Interface edits in a minibinder designed against a MarR family regulator

The target is a MarR family transcriptional regulator from Carboxydothermus: MEELLHRLAAVFKFKEEWQLEKTGLSSQELFVLEHLQEGEKFRFGQFARKFGLKPSTLTGIIDRLEQKGLVMRKRDEKDRKAVYLVLTDKGRELVAEHFQEDREFYQALLKNLTYREKQQFLDLLTKILPADLGELLPGGEEK

The starting binder has 63 residues: SPPPGTPAGKRARKIRKYSEIRRELMELLRQAREEGSEEGKRKAALLEMEIPFVDKILAPLRA

Co-folded model of the target and the binder:
Amino acid sequence: MEELLHRLAAVFKFKEEWQLEKTGLSSQELFVLEHLQEGEKFRFGQFARKFGLKPSTLTGIIDRLEQKGLVMRKRDEKDRKAVYLVLTDKGRELVAEHFQEDREFYQALLKNLTYREKQQFLDLLTKILPADLGELLPGGEEK
Amino acid sequence: SPPPGTPAGKRARKIRKYSEIRRELMELLRQAREEGSEEGKRKAALLEMEIPFVDKILAPLRA
């Protein structure tokens, strides 16, 4: 059991490493891009708190993403101290490709399961997770 | 050999890293196939998923 779980975790690890190498992003940079939503005002401080990031760390991540042309900072016209984050067209395209790659990976991972077996798999995963994921997951209050 | 802190040095280090990982995964795959057990077959199936991702990392670096 433990050896098979270790091998399964390695599959996810190398899939992510491939995606990071292909895009030239760090794991934190990709994480930030995945969680930006177009059209919503997303304040810097709220993002940092929600994902357990130090403000200085998030500033560095956003600076690098801006230099890569993937995000932009915008100031709120009504509150000029407020900064919100938006994806560029290049950023949206990269995120869309990343989500498509993940869908294809999950489909390949589960390809030999029937619909019923997929539901059983999800039920079993739910049993091993706590009722409140935010309380159990270390390194960040919520993941 | 390129200096370690340069782009070329970082590329060379990545090639060495993932080449070593690939070699280790291939040896684990060989061992899993030789077990002749259901657990060995399951390990081999997962290793066969891992190795292509490592190859996808290596191919552009060596191009």

All structures and outcomes described here are computed predictions, plausible but not verified by measurement.

Trial 1 applies Y18R/E50Y to the binder. Y18, on its first helix, hydrogen-bonds to target E17, while E50, on its second, forms a salt bridge with target R7 and touches target A10, V11 and F14. Against the starting design, the variant is predicted to bind much more weakly. It has no reliable bound position, possibly because tyrosine at 50 adds bulk and cannot replace the salt bridge.

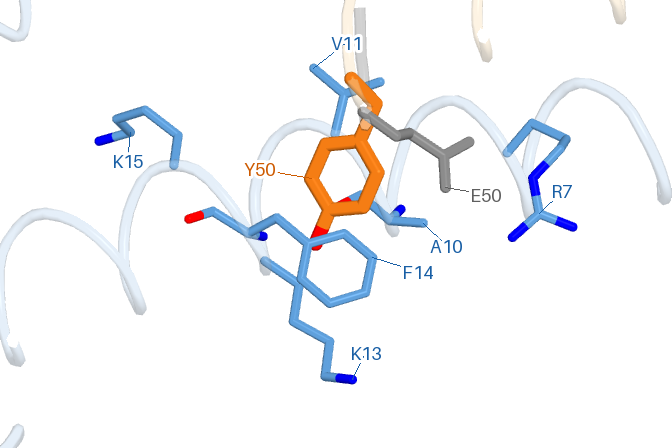
E50Y overlaid on the earlier pose near target R7, V11 and F14, with the old side chain gray, the new one orange and target residues blue. Only one of the repeated predictions is pictured each time, with dashes for its possible hydrogen bonds; a bond that most other predictions lack is treated as absent in the text.

Trial 2, Y18N/L46D, replaces the same tyrosine and a second-helix leucine that rests against target L4 and R7. Benchmarked against the starting design, the variant ranks far lower for predicted binding. Its placement is uncertain, but burying aspartate beside target L4 is probably costly, and asparagine may be too short to reach target E17.

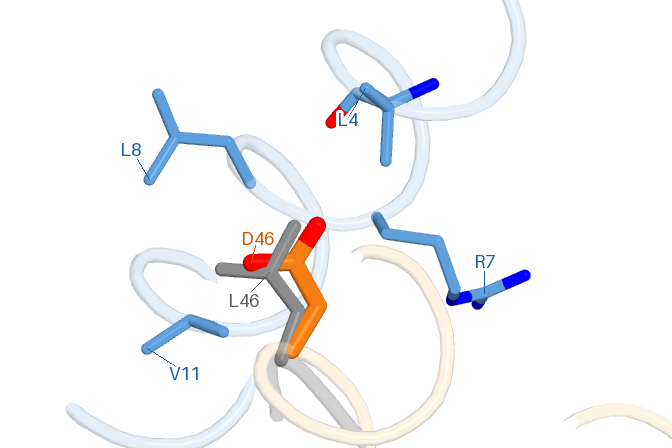
L46D overlaid on the earlier pose, with target L4, R7 and L8.

Trial 3 makes E39P/L47I/K56D in the second helix. Binder E39 lies near the similarly charged target E3, L47 touches target R7, and K56 lies against target W18. The result is likely a far poorer binder than the starting design. No dependable complex emerges. Proline may disturb the helix, and aspartate lacks the long aliphatic stem that lysine offers a tryptophan.

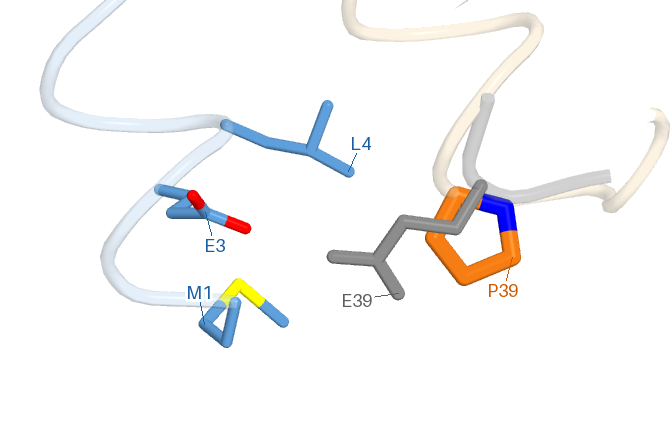
E39P overlaid on the earlier pose, with target M1, E3 and L4.

In trial 4, K14R/K43Q changes two binder lysines that form salt bridges, K14 with target E21 and K43 with target E3. Following these edits, the modelled complex is less stable than the starting one. The new contacts are unclear, although neutral glutamine cannot pair its charge with target E3 as lysine does, which may contribute.

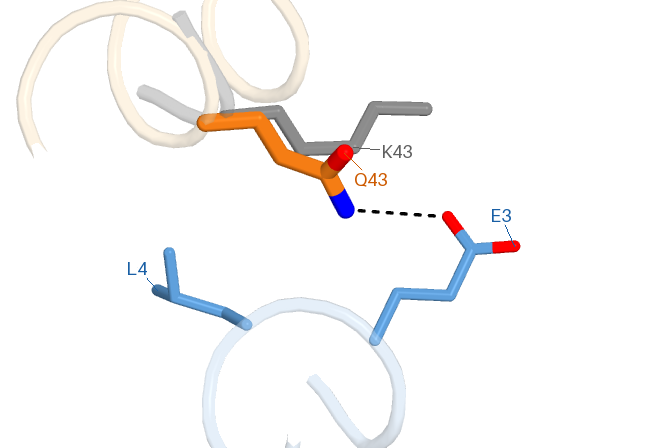
K43Q beside target E3 and L4.

Trial 5 introduces L25Q/E50Y/I57T. Binder L25 grazes target R7 and F14, E50 pairs with target R7, and I57 contacts target E17 and W18. Carrying these edits, the design is expected to bind far more weakly than the start. It cannot be placed reliably. Both E50Y variants fare poorly, but making two hydrophobic positions polar could also matter here.

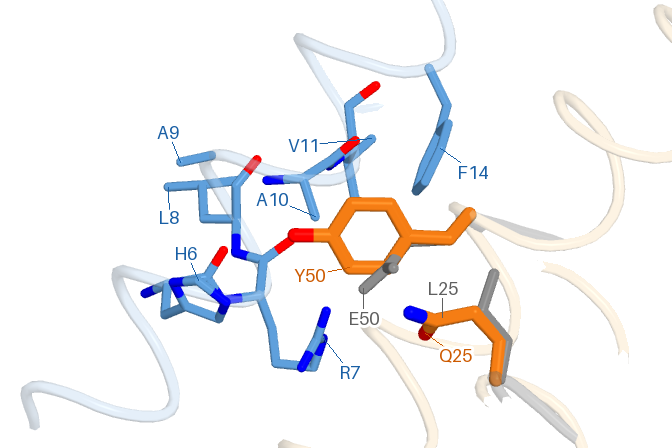
E50Y and L25Q overlaid on the earlier pose, with target R7, A10, V11 and F14.

Trial 6, P4S/G40A/P60V, alters one loop position and two second-helix positions, none in steady contact with the target. Versus the starting design, the variant is predicted to bind much more tightly. Binder V60 now meets target E21 and K22, and neighbouring L61 also reaches target E21. Removing a proline may regularize the end of the helix and let valine cover the aliphatic parts of these charged side chains. Alanine at 40 may also steady the helix, so no single edit can be credited. All three are carried forward in the best design so far.

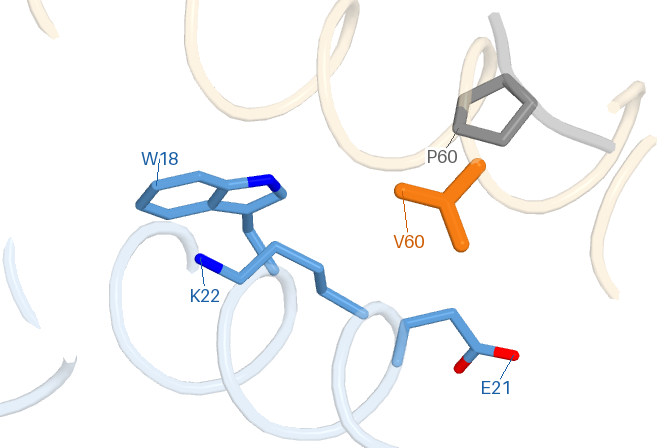
P60V with target W18, E21 and K22.

Trial 7 adds Y18H/L47Q/E50V. Binder Y18 touches target F14 and hydrogen-bonds to target E17, while L47 and E50 both engage target R7. Compared with the best design so far, the variant ranks far lower for computed binding. H18 keeps the hydrogen bond and V50 touches target V11 and F14, but neither Q47 nor V50 holds target R7, a plausible cause. Binder R42 also loses target L4, and L61 loses target E21.

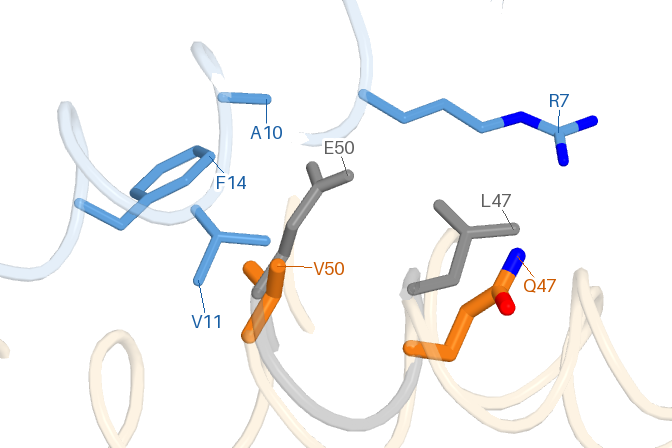
E50V and L47Q with target R7, A10, V11 and F14.

Trial 8 makes I57F/V60L near the binder's C-terminus, where I57 contacts target F14, E17 and W18, and V60 contacts target E21 and K22. The prediction is a far poorer binder than the best design so far. Its bound arrangement is unresolved. Both replacements are larger and may crowd the target helix.

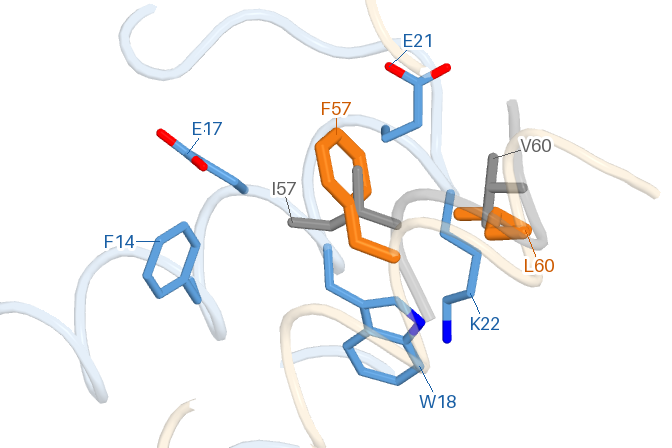
I57F and V60L with target F14, E17, W18, E21 and K22.

Trial 9 is L25V/E39L/M49Y. Binder L25 and E39 only brush target F14 and L4, respectively, whereas M49, midway along the second helix, contacts target V11 and L109. After the edits, the complex is predicted to be much less stable than with the best design so far. L39 settles against target L4 and Y18 against target E17, but Y49 loses target L109 and E50 no longer packs against target R7. A rigid ring may fit poorly where flexible methionine spans two hydrophobic residues.

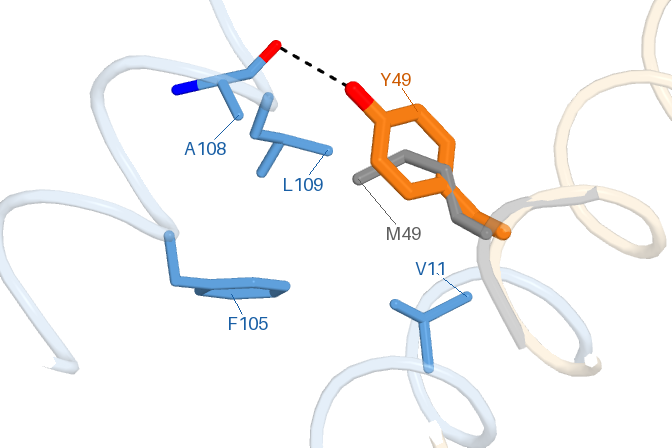
M49Y with target V11, F105, A108 and L109.

Trial 10, M49I/K56M/L61Y, changes that methionine along with binder K56, on target W18, and L61, on target E21. With these edits, the design is expected to be a far weaker binder than the best design so far. M56 retains target W18, both Y61 and Y18 hydrogen-bond to target E21, and I57 now touches it too. However, I49 loses target L109, L46 loses target L4, and V60 loses target E21. The lost packing seems to outweigh the new polar contacts.

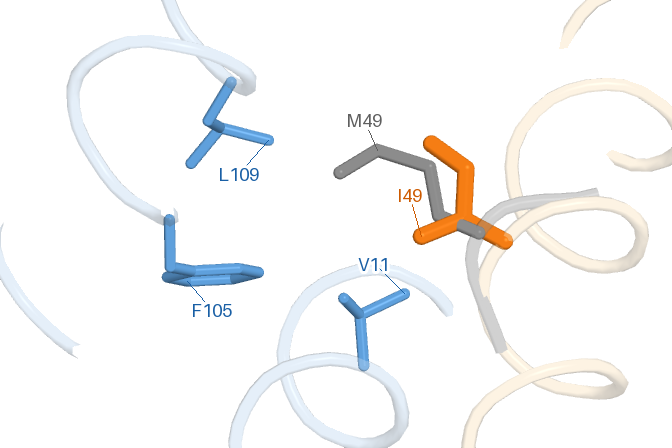
M49I with target V11, F105 and L109.

Trial 11 introduces Q31R/P52Y, one edit in each helix, at positions without lasting target contact. Set against the best design so far, the variant is predicted to bind more tightly. Neither new residue engages the target, so contacts do not explain the gain. Removing a proline next to binder F53, which lies against target F14 and W18, may stabilize the binding helix, although Q31R could also contribute. Both edits join the best design so far.

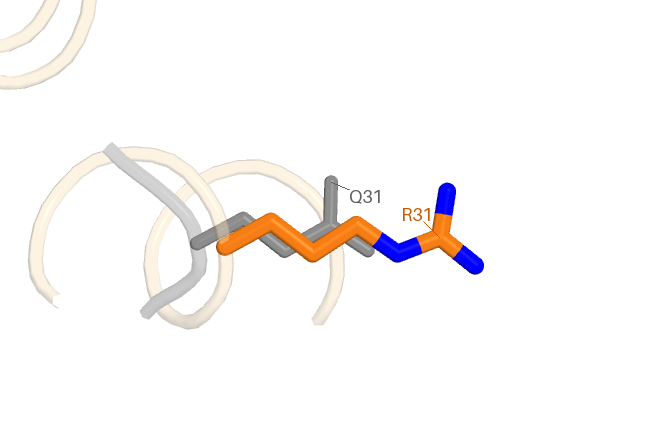
Q31R, with no target residue near enough to be drawn.

In trial 12, K14M/I57V/V60A replaces the binder lysine paired with target E21, the isoleucine on target E17 and W18, and the valine on target E21 and K22. Benchmarked against the best design so far, the variant ranks far lower for predicted binding. V57 and A60 keep their partners and Y18 gains packing against target E17, but M14 only skims target E21. The missing salt bridge and the smaller hydrophobic side chains may each contribute.

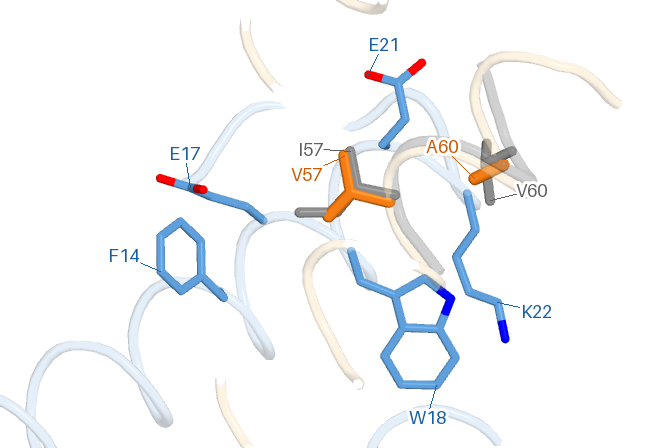
I57V and V60A with target E17, W18, E21 and K22.

Trial 13 makes E50I/K56E. Binder E50 pairs with target R7 and touches target A10, V11 and F14, while K56 rests on target W18. The modelled result is a far poorer binder than the best design so far. I50 keeps the hydrophobic partners and E56 keeps target W18, but the salt bridge to target R7 disappears. Binder K43 also leaves target E3 for the positively charged target R7, and R42 loses target L4. This suggests that E50 helps organize the nearby charges.

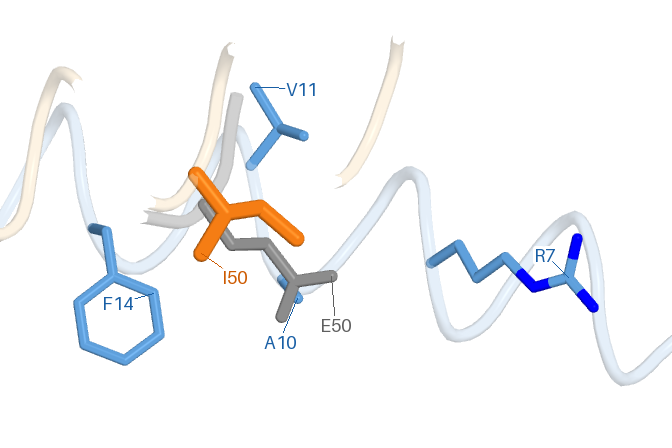
E50I with target R7, A10, V11 and F14.

Trial 14 applies Y18F/L47R/M49F. Binder Y18 contacts target F14 and E17, L47 contacts target R7, and M49 spans target V11 and L109. Following the edits, the computed complex is much less stable than that of the best design so far. Its geometry is uncertain. Arginine at 47 may repel target R7, and the phenylalanines remove a hydrogen-bond donor at 18 and flexibility at 49.

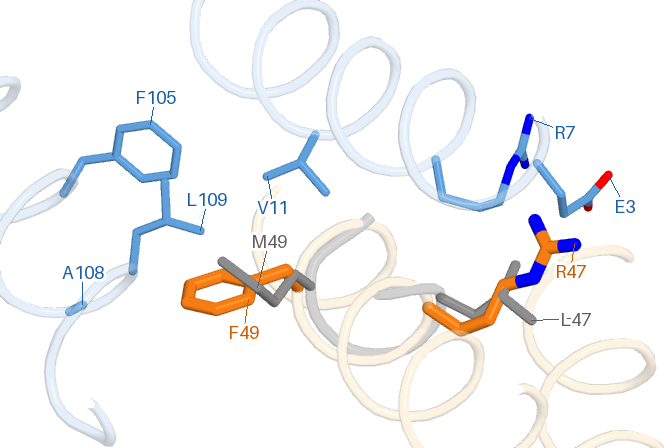
M49F and L47R with target R7, V11, F105 and L109.

Trial 15, L47E/K56F/L61R, replaces second-helix residues that touch target R7, W18 and E21, respectively. Carrying these edits, the binder is predicted to be far weaker than the best design so far. No trustworthy placement is found, so the cause remains open. Each new side chain looks complementary to its target neighbour, which suggests that matching chemistry pair by pair is insufficient.

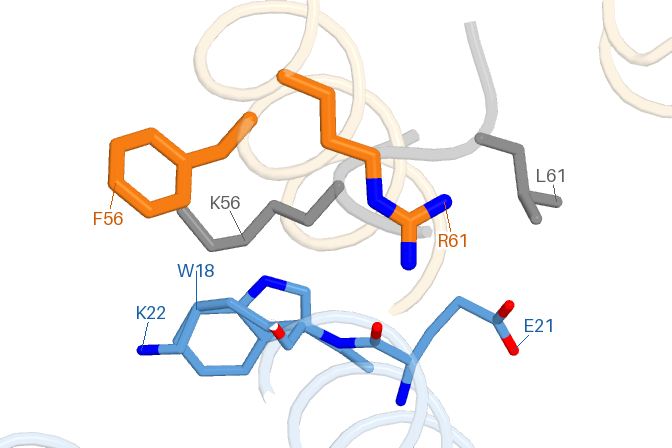
K56F and L61R overlaid on the earlier pose, with target W18, E21 and K22.

Trial 16 introduces Y18F/I57V/L61V. Binder Y18 touches target F14 and hydrogen-bonds to target E17, I57 contacts target E17 and W18, and L61 contacts target E21. Versus the best design so far, the variant is expected to bind more weakly. All three positions keep their neighbours, but F18 cannot form the hydrogen bond. That loss, or looser packing by the valines, may explain the decline.

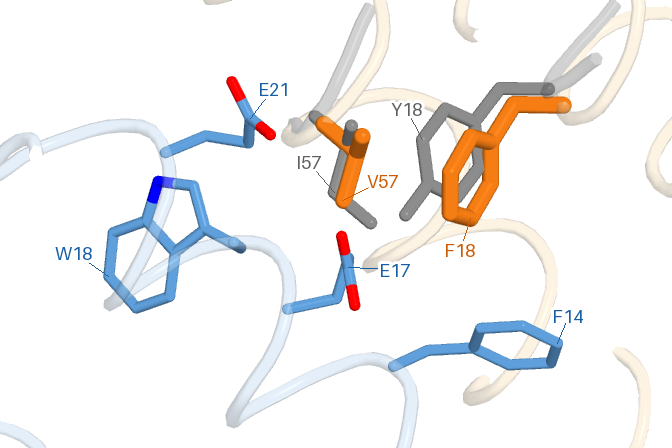
I57V and Y18F with target F14, E17, W18 and E21.

Trial 17, L25F/I57Q, changes a first-helix leucine at the fringe of target R7 and F14, and the isoleucine on target E17 and W18. Relative to the best design so far, the variant ranks far lower for modelled binding. Its contacts cannot be assigned reliably. Polar glutamine probably suits target W18 poorly, and phenylalanine may crowd the interface edge.

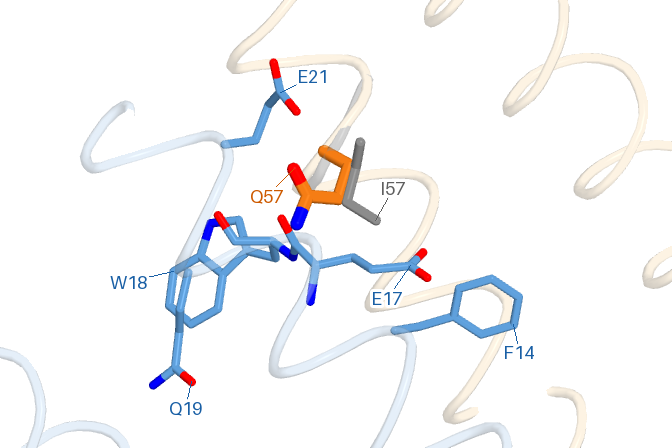
I57Q overlaid on the earlier pose, with target F14, E17 and W18.

The best design overall comes from trial 11, carries P4S/Q31R/G40A/P52Y/P60V and is predicted to bind far better than the start: SPPSGTPAGKRARKIRKYSEIRRELMELLRRAREEGSEEAKRKAALLEMEIYFVDKILAVLRA

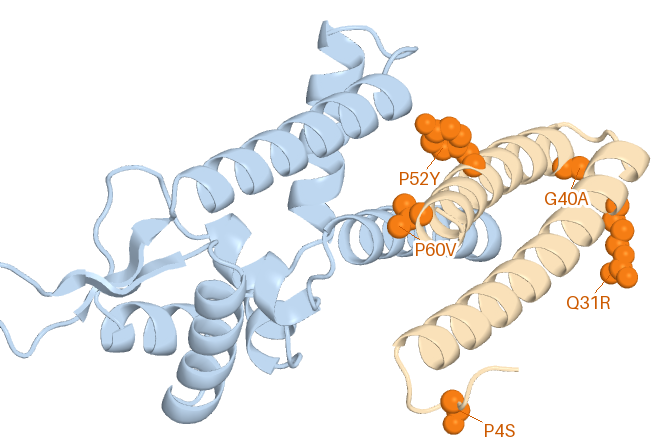
The final complex, with the target pale blue, the binder pale orange and side chains that differ from the start as orange spheres.

For this target, the predictions favor a hydrophobic face along the binder's second helix. Binder F53 sits at its centre, against target V11, F14, K15, W18 and F105, with V54 and first-helix I21 also on target F14, although these three positions are never edited. Around them, the favored binder residues are leucine at 46 and 47 near target R7, methionine at 49 reaching target V11 and L109, lysine at 56 and isoleucine at 57 on target W18, and valine at 60 and leucine at 61 on target E21. Polar pairs border this face: binder K43 with target E3, E50 with target R7, Y18 with target E17, and K14 with target E21.

The predicted gains come from edit sets that remove proline from the second helix while preserving the existing contact residues. The predictions disfavor sets that break the polar pairs, put charge at 46 or 47, replace the methionine at 49, or change the size or polarity of I57. Because every trial combines edits, each single-position preference remains an inference.